Refining a Nanobody Against an ArsD Family Protein, One Variant at a Time

The target was an ArsD family arsenic metallochaperone from Clostridia, and the sequence used may be a single domain of it. Proteins of this family bind arsenic and pass it to a cellular efflux pump. The binder was a nanobody, a single antibody domain that meets its target mostly through three loops, CDR1, CDR2 and CDR3. Every structure and every binding effect described here is a model prediction, not a laboratory finding.

Target sequence: MEAKKDNSEIVVYENNDEVADSIELRRFNKLCKILESKNICIKRYSFVEDREQFRQNKDLWHLICCAGIDMLPATYVNGKIEKIEGYPTKKDIYRWMSDV

Starting binder sequence: EVQLVESGGGLVQPGGSLRLSCAASGFTVSDYAFAWFRQAPGKEREGVSGISGIAGTTYYADSVKGRFTISSDNAKNTVYLQMNSLRPEDTAVYYCARAGYIYEGGVITIYFKYWGKGTLVTVSS

Folding the sequences together gives this model.
Amino acid sequence: MEAKKDNSEIVVYENNDEVADSIELRRFNKLCKILESKNICIKRYSFVEDREQFRQNKDLWHLICCAGIDMLPATYVNGKIEKIEGYPTKKDIYRWMSDV
Amino acid sequence: EVQLVESGGGLVQPGGSLRLSCAASGFTVSDYAFAWFRQAPGKEREGVSGISGIAGTTYYADSVKGRFTISSDNAKNTVYLQMNSLRPEDTAVYYCARAGYIYEGGVITIYFKYWGKGTLVTVSS
């Protein structure tokens, strides 16, 4: 059984600007810890540290090469952009996972 | 605050050279895309050259290829336009612009969002 087929793949691309540590970033970090305890893994890639992962997302790479990084954080779900300029909420995550 | 300040314009004879500077503040030039535009009296503004800091690529309008060179200096947070072999038809106000986007209905549309005030280049005998 392939676990990947049973779950939505949620990937967050973010800018690791330490000066920009925000309430929203802290909220999302706490949310990720809660989700991890439920075996829900949110992939996260840093623009500074994970540049190759950004390049592998050809849709995102084109957008940021043309328009810059202001759209980060950007979230892709199963390869489709679903949110920009903010981290996912708990409501966003469960909606994308379709846990009915 | 995002700001772009052009400088380096002036009066130059045909065949001469100028280097325009676009000093950026409020953001890091290497994380964005920029273009130089120009507008001659009575004409529409046109794109001249572009650079993507992230892709490391450049673009030139056909009318300036081989004569103009766009570059950036990340340490000075500045974008440059080196203009050589200048012609009277290059006379215009030159603007530096930084790319941005609009996000509506799940669709991202790219456009030049931030603009400097411009610097005048006059090519005349």
């Amino acid at each position: 059984m392939e676990a990947k087929k049973d779950n939505s793949e949620i990937v967050v691309y973010e800018n690791n600007d330490e000066v920009a540590d925000s309430i929203e970033l802290r909220r999302f970090n706490k949310l990720c810890k809660i989700l991890e305890s439920k075996n829900i893994c949110i992939k996260r890639y840093s623009f500074v540290e994970d540049r190759e992962q950004f390049r592998q997302n050809k849709d995102l790479w084109h957008l940021i090469c043309c328009a810059g990084i202001d759209m980060l954080p950007a979230t892709y779900v199963n390869g489709k952009i679903e949110k920009i300029e903010g981290y996912p909420t708990k409501k966003d995550i469960y909606r994308w996972m379709s846990d009915v | 605050e995002v700001q772009l300040v052009e400088s380096g314009g002036g009066l130059v004879q045909p065949g001469g050279s100028l280097r325009l500077s676009c000093a950026a503040s409020g953001f890091t030039v290497s994380d964005y895309a920029f273009a130089w535009f120009r507008q001659a009296p009575g004409k529409e503004r046109e794109g001249v050259s572009g650079i993507s800091g992230i892709a490391g690529t450049t673009y030139y309008a056909d009318s300036v290829k081989g004569r103009f060179t766009i570059s950036s200096d990340n340490a000075k947070n500045t974008v440059y336009l080196q203009m050589n072999s200048l012609r009277p038809e290059d006379t215009a106000v030159y603007y530096c612009a930084r790319a941005g986007y609009i996000y509506e209905g799940g669709v991202i549309t790219i456009y030049f969002k931030y603009w400097g005030k411009g610097t005048l280049v006059t090519v005349s005998s």

Residues are numbered sequentially along each chain as shown, so the binder's numbers do not follow a standard antibody scheme. In the starting model, the nanobody sat over a target helix that includes W61, L63, I64, C65, C66 and A67, the loop that follows it (G68, I69, D70, M71), and nearby I81, I84 and E85. Much of this surface is nonpolar, with acidic groups at D70 and E85. From CDR1, binder D31 and Y32 met the G68 to D70 loop, and A33 lay against C66. From CDR2, S52 hydrogen-bonded to the backbone of C65, while I54 sat among F47, W61, I64 and C65. CDR3 supplied the largest share: R98 formed a salt bridge with D70, Y101 reached from A67 to E85, Y103 rested on I84, and I108 and I110 covered the helix around L63. This was the first working design. Each variant was compared with the working design of the moment and replaced it only if predicted to bind better.

The first variant carried two substitutions, D31E in CDR1 and G100D in CDR3. D31 made a backbone-to-backbone hydrogen bond with target I69 and lay against it, while G100 only grazed A67. The binder carrying D31E and G100D was predicted to fall far short of the working design in binding the target. E31 kept both contacts with I69 but remained an acid near target D17, and D100 placed a new negative charge near target D70. Repulsion between like charges may have contributed, though the pair cannot show which substitution did the harm. The starting design was kept.

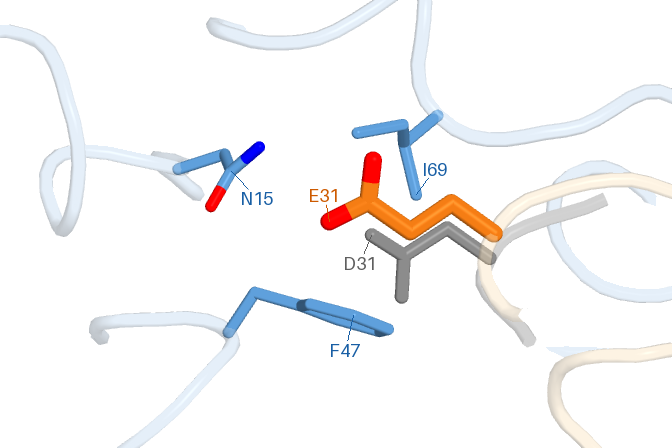
D31E in the binder near target residues N15, F47 and I69, with the old side chain in gray, the new one in orange and the target's residues in blue. The close-ups each come from a single predicted structure, whose polar contacts are dashed; only those that persist from model to model count as bonds in the text.

Next came I110G, in CDR3. I110 lay against target L63, C66 and A67, a nonpolar patch on the helix. Upon I110G, the complex with the target was predicted to form less readily. G110 kept only a slight touch on A67. Binder A99 settled against A67, but the backbone hydrogen bond between D31 and I69 disappeared. The likely reason is that glycine has no side chain with which to cover the nonpolar patch. The starting design stayed in place.

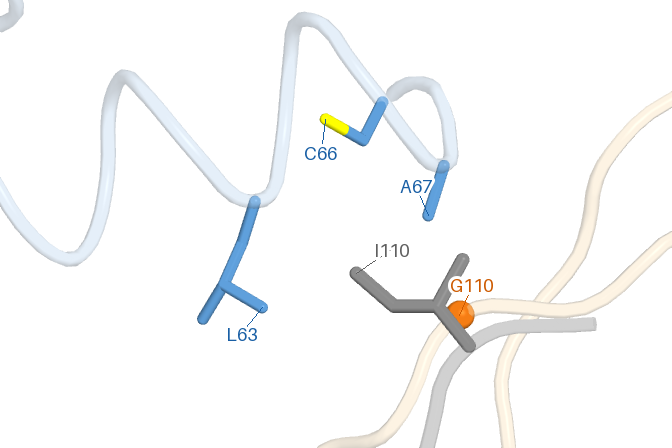
I110G in the binder near target residues L63, C66 and A67.

The following variant returned to position 100 with G100M, exchanging the smallest residue for a long, nonpolar one. G100 made only a light contact with A67. The predicted binding verdict for G100M in the binder: much worsened. M100 could not be placed with confidence, so its contacts explain little. One inference is that this spot has little room for a side chain, which would also fit the result for the pair containing G100D. The starting design was still the one to build on.

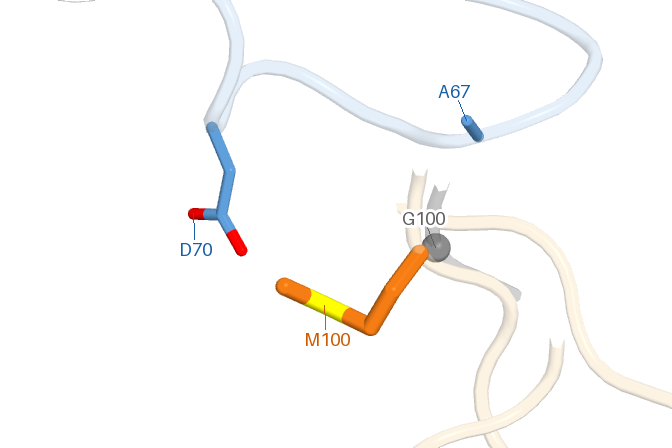
G100M in the binder near target residues A67 and D70.

Y101N changed the busiest residue in CDR3. Y101 lay against target A67, D70, M71, I84 and E85, and also hydrogen-bonded to the backbone of D70 and M71 and to E85. The binder carrying Y101N was predicted to underperform the working design in binding the target. N101 kept only M71. Elsewhere, A33 and A99 moved against A67 and Y103 hydrogen-bonded to the backbone of I81, but Y32 lost its hydrogen bond to D70 and its contact with G68. Asparagine is smaller and lacks an aromatic ring, which probably left much of the nonpolar surface uncovered. The working design did not change.

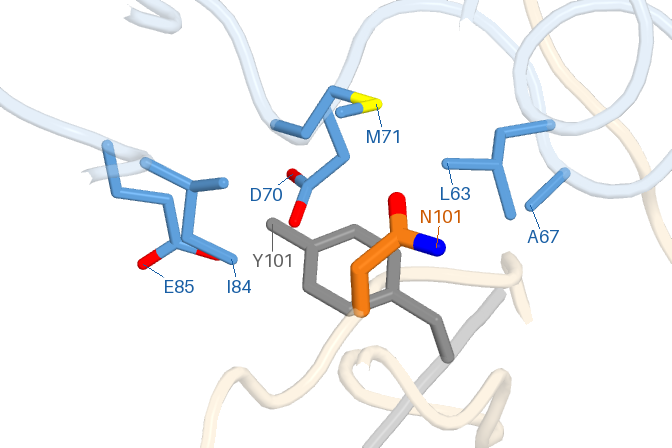
Y101N in the binder near target residues L63, A67, D70, M71, I84 and E85.

Two substitutions came together in the next variant: A33G in CDR1 and Y101M in CDR3. A33 lay against C66, and Y101 made the broad set of contacts just described. Upon A33G and Y101M, the complex with the target was predicted to form far less readily. Neither new residue had a dependable position in the model. Methionine is nonpolar but not aromatic, so the loss of the ring may have mattered, although the effect cannot be separated from that of A33G. The starting design was retained.

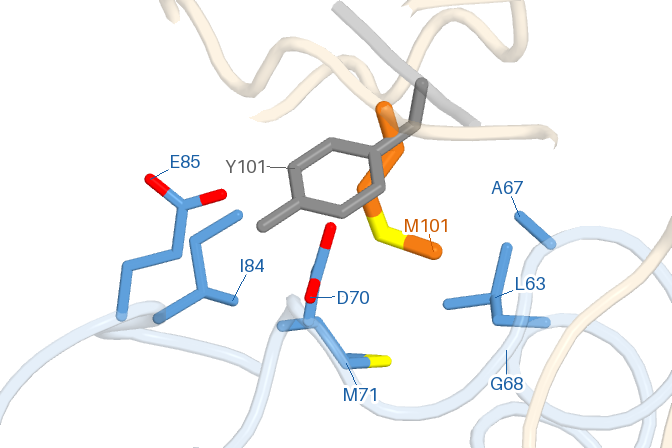
Y101M in the binder near target residues L63, A67, G68, D70, M71, I84 and E85.

I110P then put proline where I110 had rested on L63, C66 and A67. The predicted binding verdict for I110P in the binder: improved. P110 touched the same three target residues, and A99 now lay against A67 as well. Proline is nonpolar, like isoleucine, but more rigid, so it may have covered the patch while steadying the loop; that is an inference, not something the contacts prove. The variant with P110 became the working design.

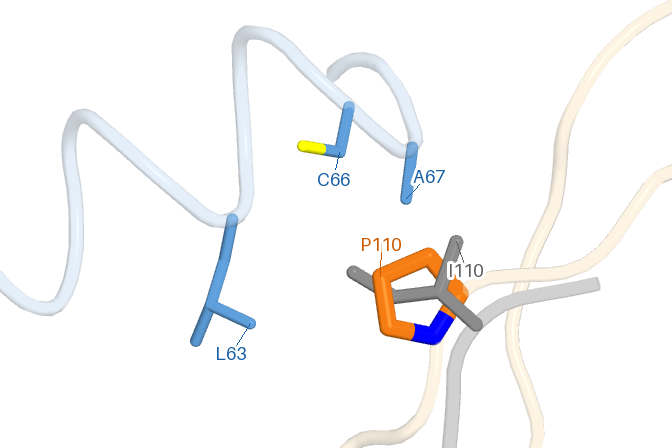
I110P in the binder near target residues L63, C66 and A67.

With P110 in place, S52L was tried in CDR2. S52 hydrogen-bonded to the backbone of target C65. The binder carrying S52L was predicted to underperform the working design in binding the target. L52 made only slight contact with C65 and C66. A33 gained C66, but contacts were lost between Y32 and I69, I54 and C65, and P110 and A67. Leucine's side chain cannot form hydrogen bonds, which probably counted against it here. The P110 design was carried forward.

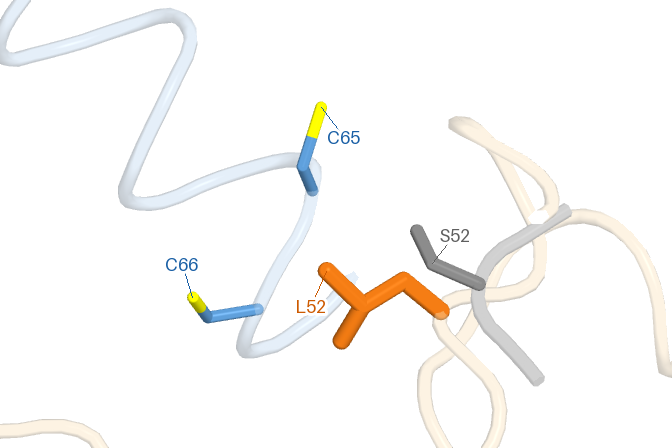
S52L in the binder near target residues C65 and C66.

Y114G changed a residue near the end of CDR3 that only brushed target D70. Upon Y114G, the complex with the target was predicted to form far less readily. G114 had no reliably modelled position. So large a drop is not explained by the small contact that Y114 had made; perhaps its bulky ring helped support the loop from within the nanobody, but this remains a guess. The P110 design stayed.

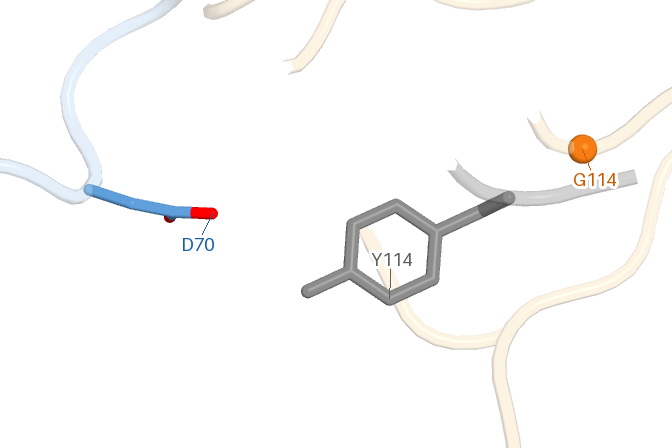
Y114G in the binder near target residue D70.

I54F enlarged a nonpolar CDR2 side chain. I54 sat against target F47, W61, I64 and C65. The predicted binding verdict for I54F in the binder: worsened. F54 touched the same four residues, so the contacts do not explain the result. A larger aromatic ring may simply fit this pocket less comfortably than isoleucine. The working design remained as it was.

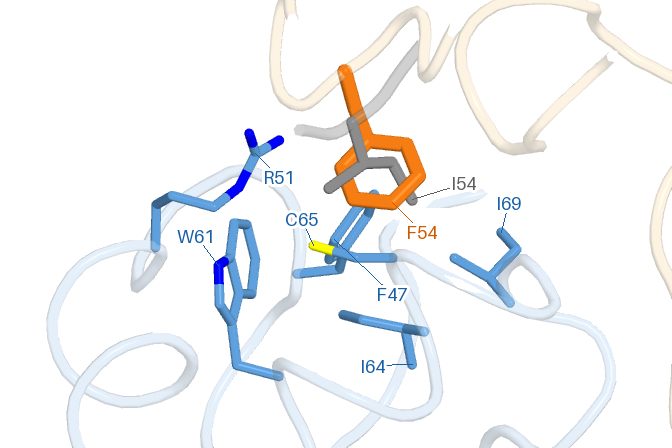
I54F in the binder near target residues F47, R51, W61, I64, C65 and I69.

The next variant joined S52D in CDR2 with P110G in CDR3. S52 held the backbone of C65 by a hydrogen bond, and P110 covered L63, C66 and A67. The binder carrying S52D and P110G was predicted to fall far short of the working design in binding the target. Neither D52 nor G110 was placed with confidence. The loss of nonpolar cover at position 110 is a plausible part of the cause, as with I110G, but the share due to D52 is unknown. P110 and S52 were both kept.

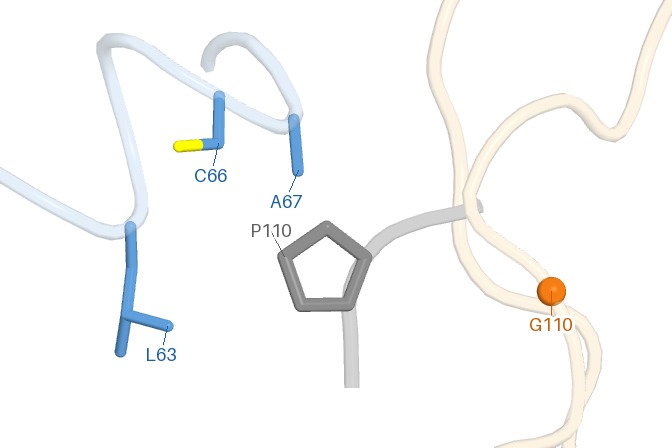
P110G in the binder, laid onto the earlier design's pose, near target residues L63, C66 and A67.

R98G removed a charged side chain from CDR3. R98 formed a salt bridge with target D70. Upon R98G, the complex with the target was predicted to form less readily. G98 had no lasting contact with the target. A33 gained C66, while I108 lost I84. The likely reason is the loss of a positive charge facing an acid. The working design kept R98.

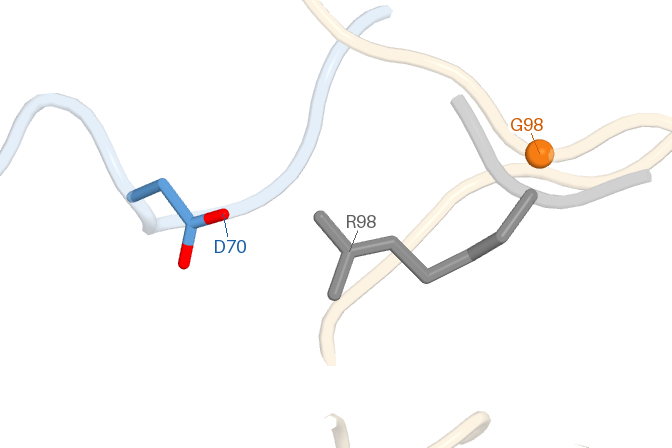
R98G in the binder near target residue D70.

I54V and P110F were then made together. I54 touched F47, W61, I64 and C65, while P110 touched L63, C66 and A67. The predicted binding verdict for I54V and P110F in the binder: worsened. V54 kept W61, I64 and C65 but lost F47, and F110 kept all three of its predecessor's contacts. The smaller valine may have filled its site less fully, but the pair does not reveal which substitution mattered more. Neither was adopted.

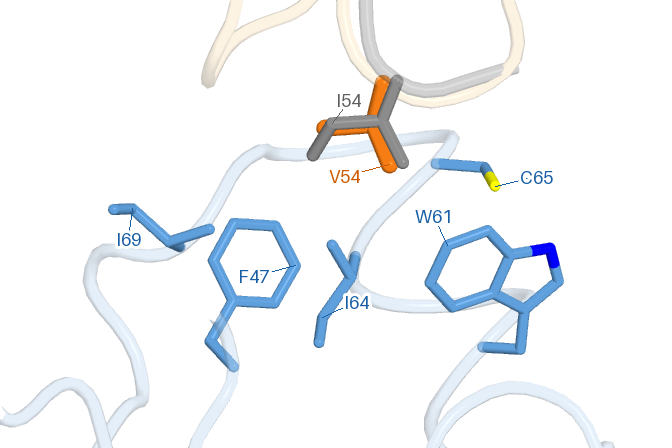
I54V in the binder near target residues F47, W61, I64, C65 and I69.

Another pair combined I54F with Y103R. I54 made its usual four contacts, and Y103, in CDR3, rested on target I84. The binder carrying I54F and Y103R was predicted to fall far short of the working design in binding the target. F54 kept the four contacts and its backbone gained a hydrogen bond to target R51; R103 still lay against I84. However, S52 lost its hydrogen bond to C65, and A55 lost its contact there. A charged arginine is probably a poorer partner for nonpolar I84 than tyrosine, though I54F had already been unfavorable alone. The P110 design continued.

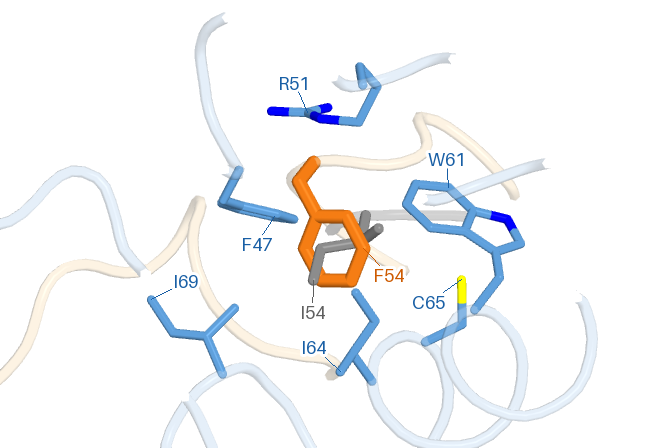
I54F in the binder near target residues F47, R51, W61, I64, C65 and I69.

A33P placed a second proline in the binder, this time in CDR1. In the working design, A33 only lightly touched C65 and C66. Upon A33P, the complex with the target was predicted to form more readily. P33 lay firmly against C66 and A67, although S52 lost its hydrogen bond to the backbone of C65. The larger nonpolar side chain probably covered the helix better, enough to outweigh that loss. The design with P33 and P110 became the working design.

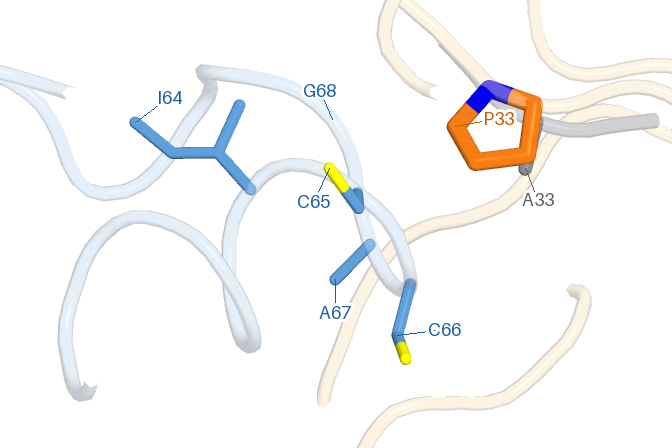
A33P in the binder near target residues I64, C65, C66, A67 and G68.

The next variant joined S52N in CDR2 with Y101F in CDR3. S52 now only grazed C65. Y101 lay against A67, D70, M71 and I84, with hydrogen bonds to the backbone of D70 and M71 and to E85. The predicted binding verdict for S52N and Y101F in the binder: improved. N52 hydrogen-bonded to the backbone of C65, while F101 gave up the tyrosine's hydrogen bonds but lay against A67, D70, M71, I84 and E85. Some contacts were lost: P33 with A67, and both I54 and A55 with C65. Perhaps the retained ring and the polar N52 each helped, but their shares cannot be told apart. Both substitutions entered the working design.

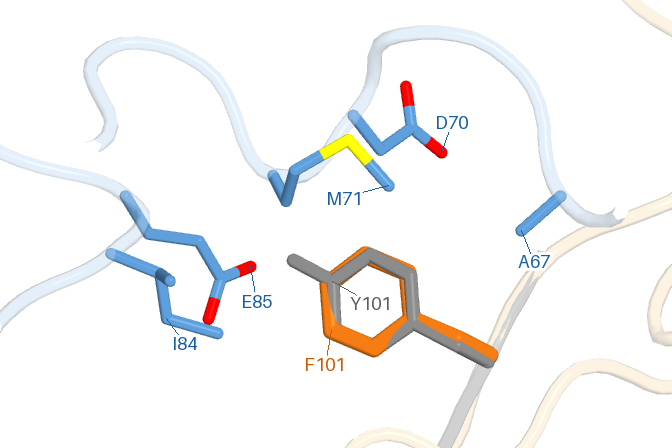
Y101F in the binder near target residues A67, D70, M71, I84 and E85.

F101S then tested the same CDR3 position with a small, polar residue. F101 lay against A67, D70, M71, I84 and E85. The binder carrying F101S was predicted to fall far short of the working design in binding the target. S101 kept only faint contact with A67, M71 and E85, and the modelled binder shifted on the target. Serine has neither the size nor the aromatic ring to cover this surface, which is the likely reason. F101 was kept.

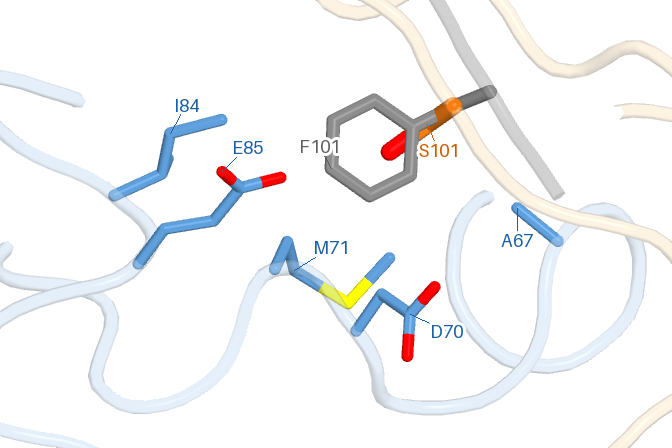
F101S in the binder near target residues A67, D70, M71, I84 and E85.

The overall best was therefore the design carrying A33P, S52N, Y101F and I110P, predicted to bind far better than the starting design.

Final binder sequence: EVQLVESGGGLVQPGGSLRLSCAASGFTVSDYPFAWFRQAPGKEREGVSGINGIAGTTYYADSVKGRFTISSDNAKNTVYLQMNSLRPEDTAVYYCARAGFIYEGGVITPYFKYWGKGTLVTVSS

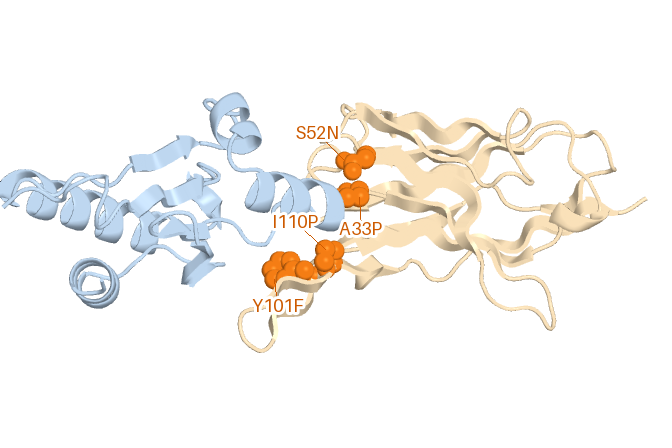
The whole final complex, with the target in pale blue, the binder in pale orange and the side chains that differ from the start shown as orange spheres.

Taken together, the predictions favor a binder that covers the target's nonpolar helix and meets its polar edges precisely. Position 101 carried much of the interface and favored a large aromatic side chain: asparagine and serine were each unfavorable alone, methionine was unfavorable alongside A33G, and phenylalanine did well alongside S52N. At position 110, proline was favored over isoleucine, while glycine was a poor choice; phenylalanine also fared worse, but only together with I54V. Proline at position 33 was favored for contact with C66.

Position 52 appears to suit a small polar residue able to hydrogen-bond to the backbone of C65. Leucine was unfavorable there, asparagine was promising but untested alone, and aspartate's own effect is unresolved. That bond is not indispensable, since A33P was predicted to help even as it was lost. Position 98 favored a positive charge opposite D70. Position 54 favored isoleucine over phenylalanine, with valine's own effect unresolved.

What to avoid is equally instructive. The predictions disfavored methionine at position 100, and aspartate there is doubtful, having been tried only with D31E. They also favored keeping Y114 despite its slight contact with the target, a reminder that a residue can matter for reasons its contacts do not show. Tyrosine at 103 is the safer choice against I84, although arginine was tried only alongside I54F. Y32 and I108 also touched the target in the final model, but neither was varied, so how much they matter remains open.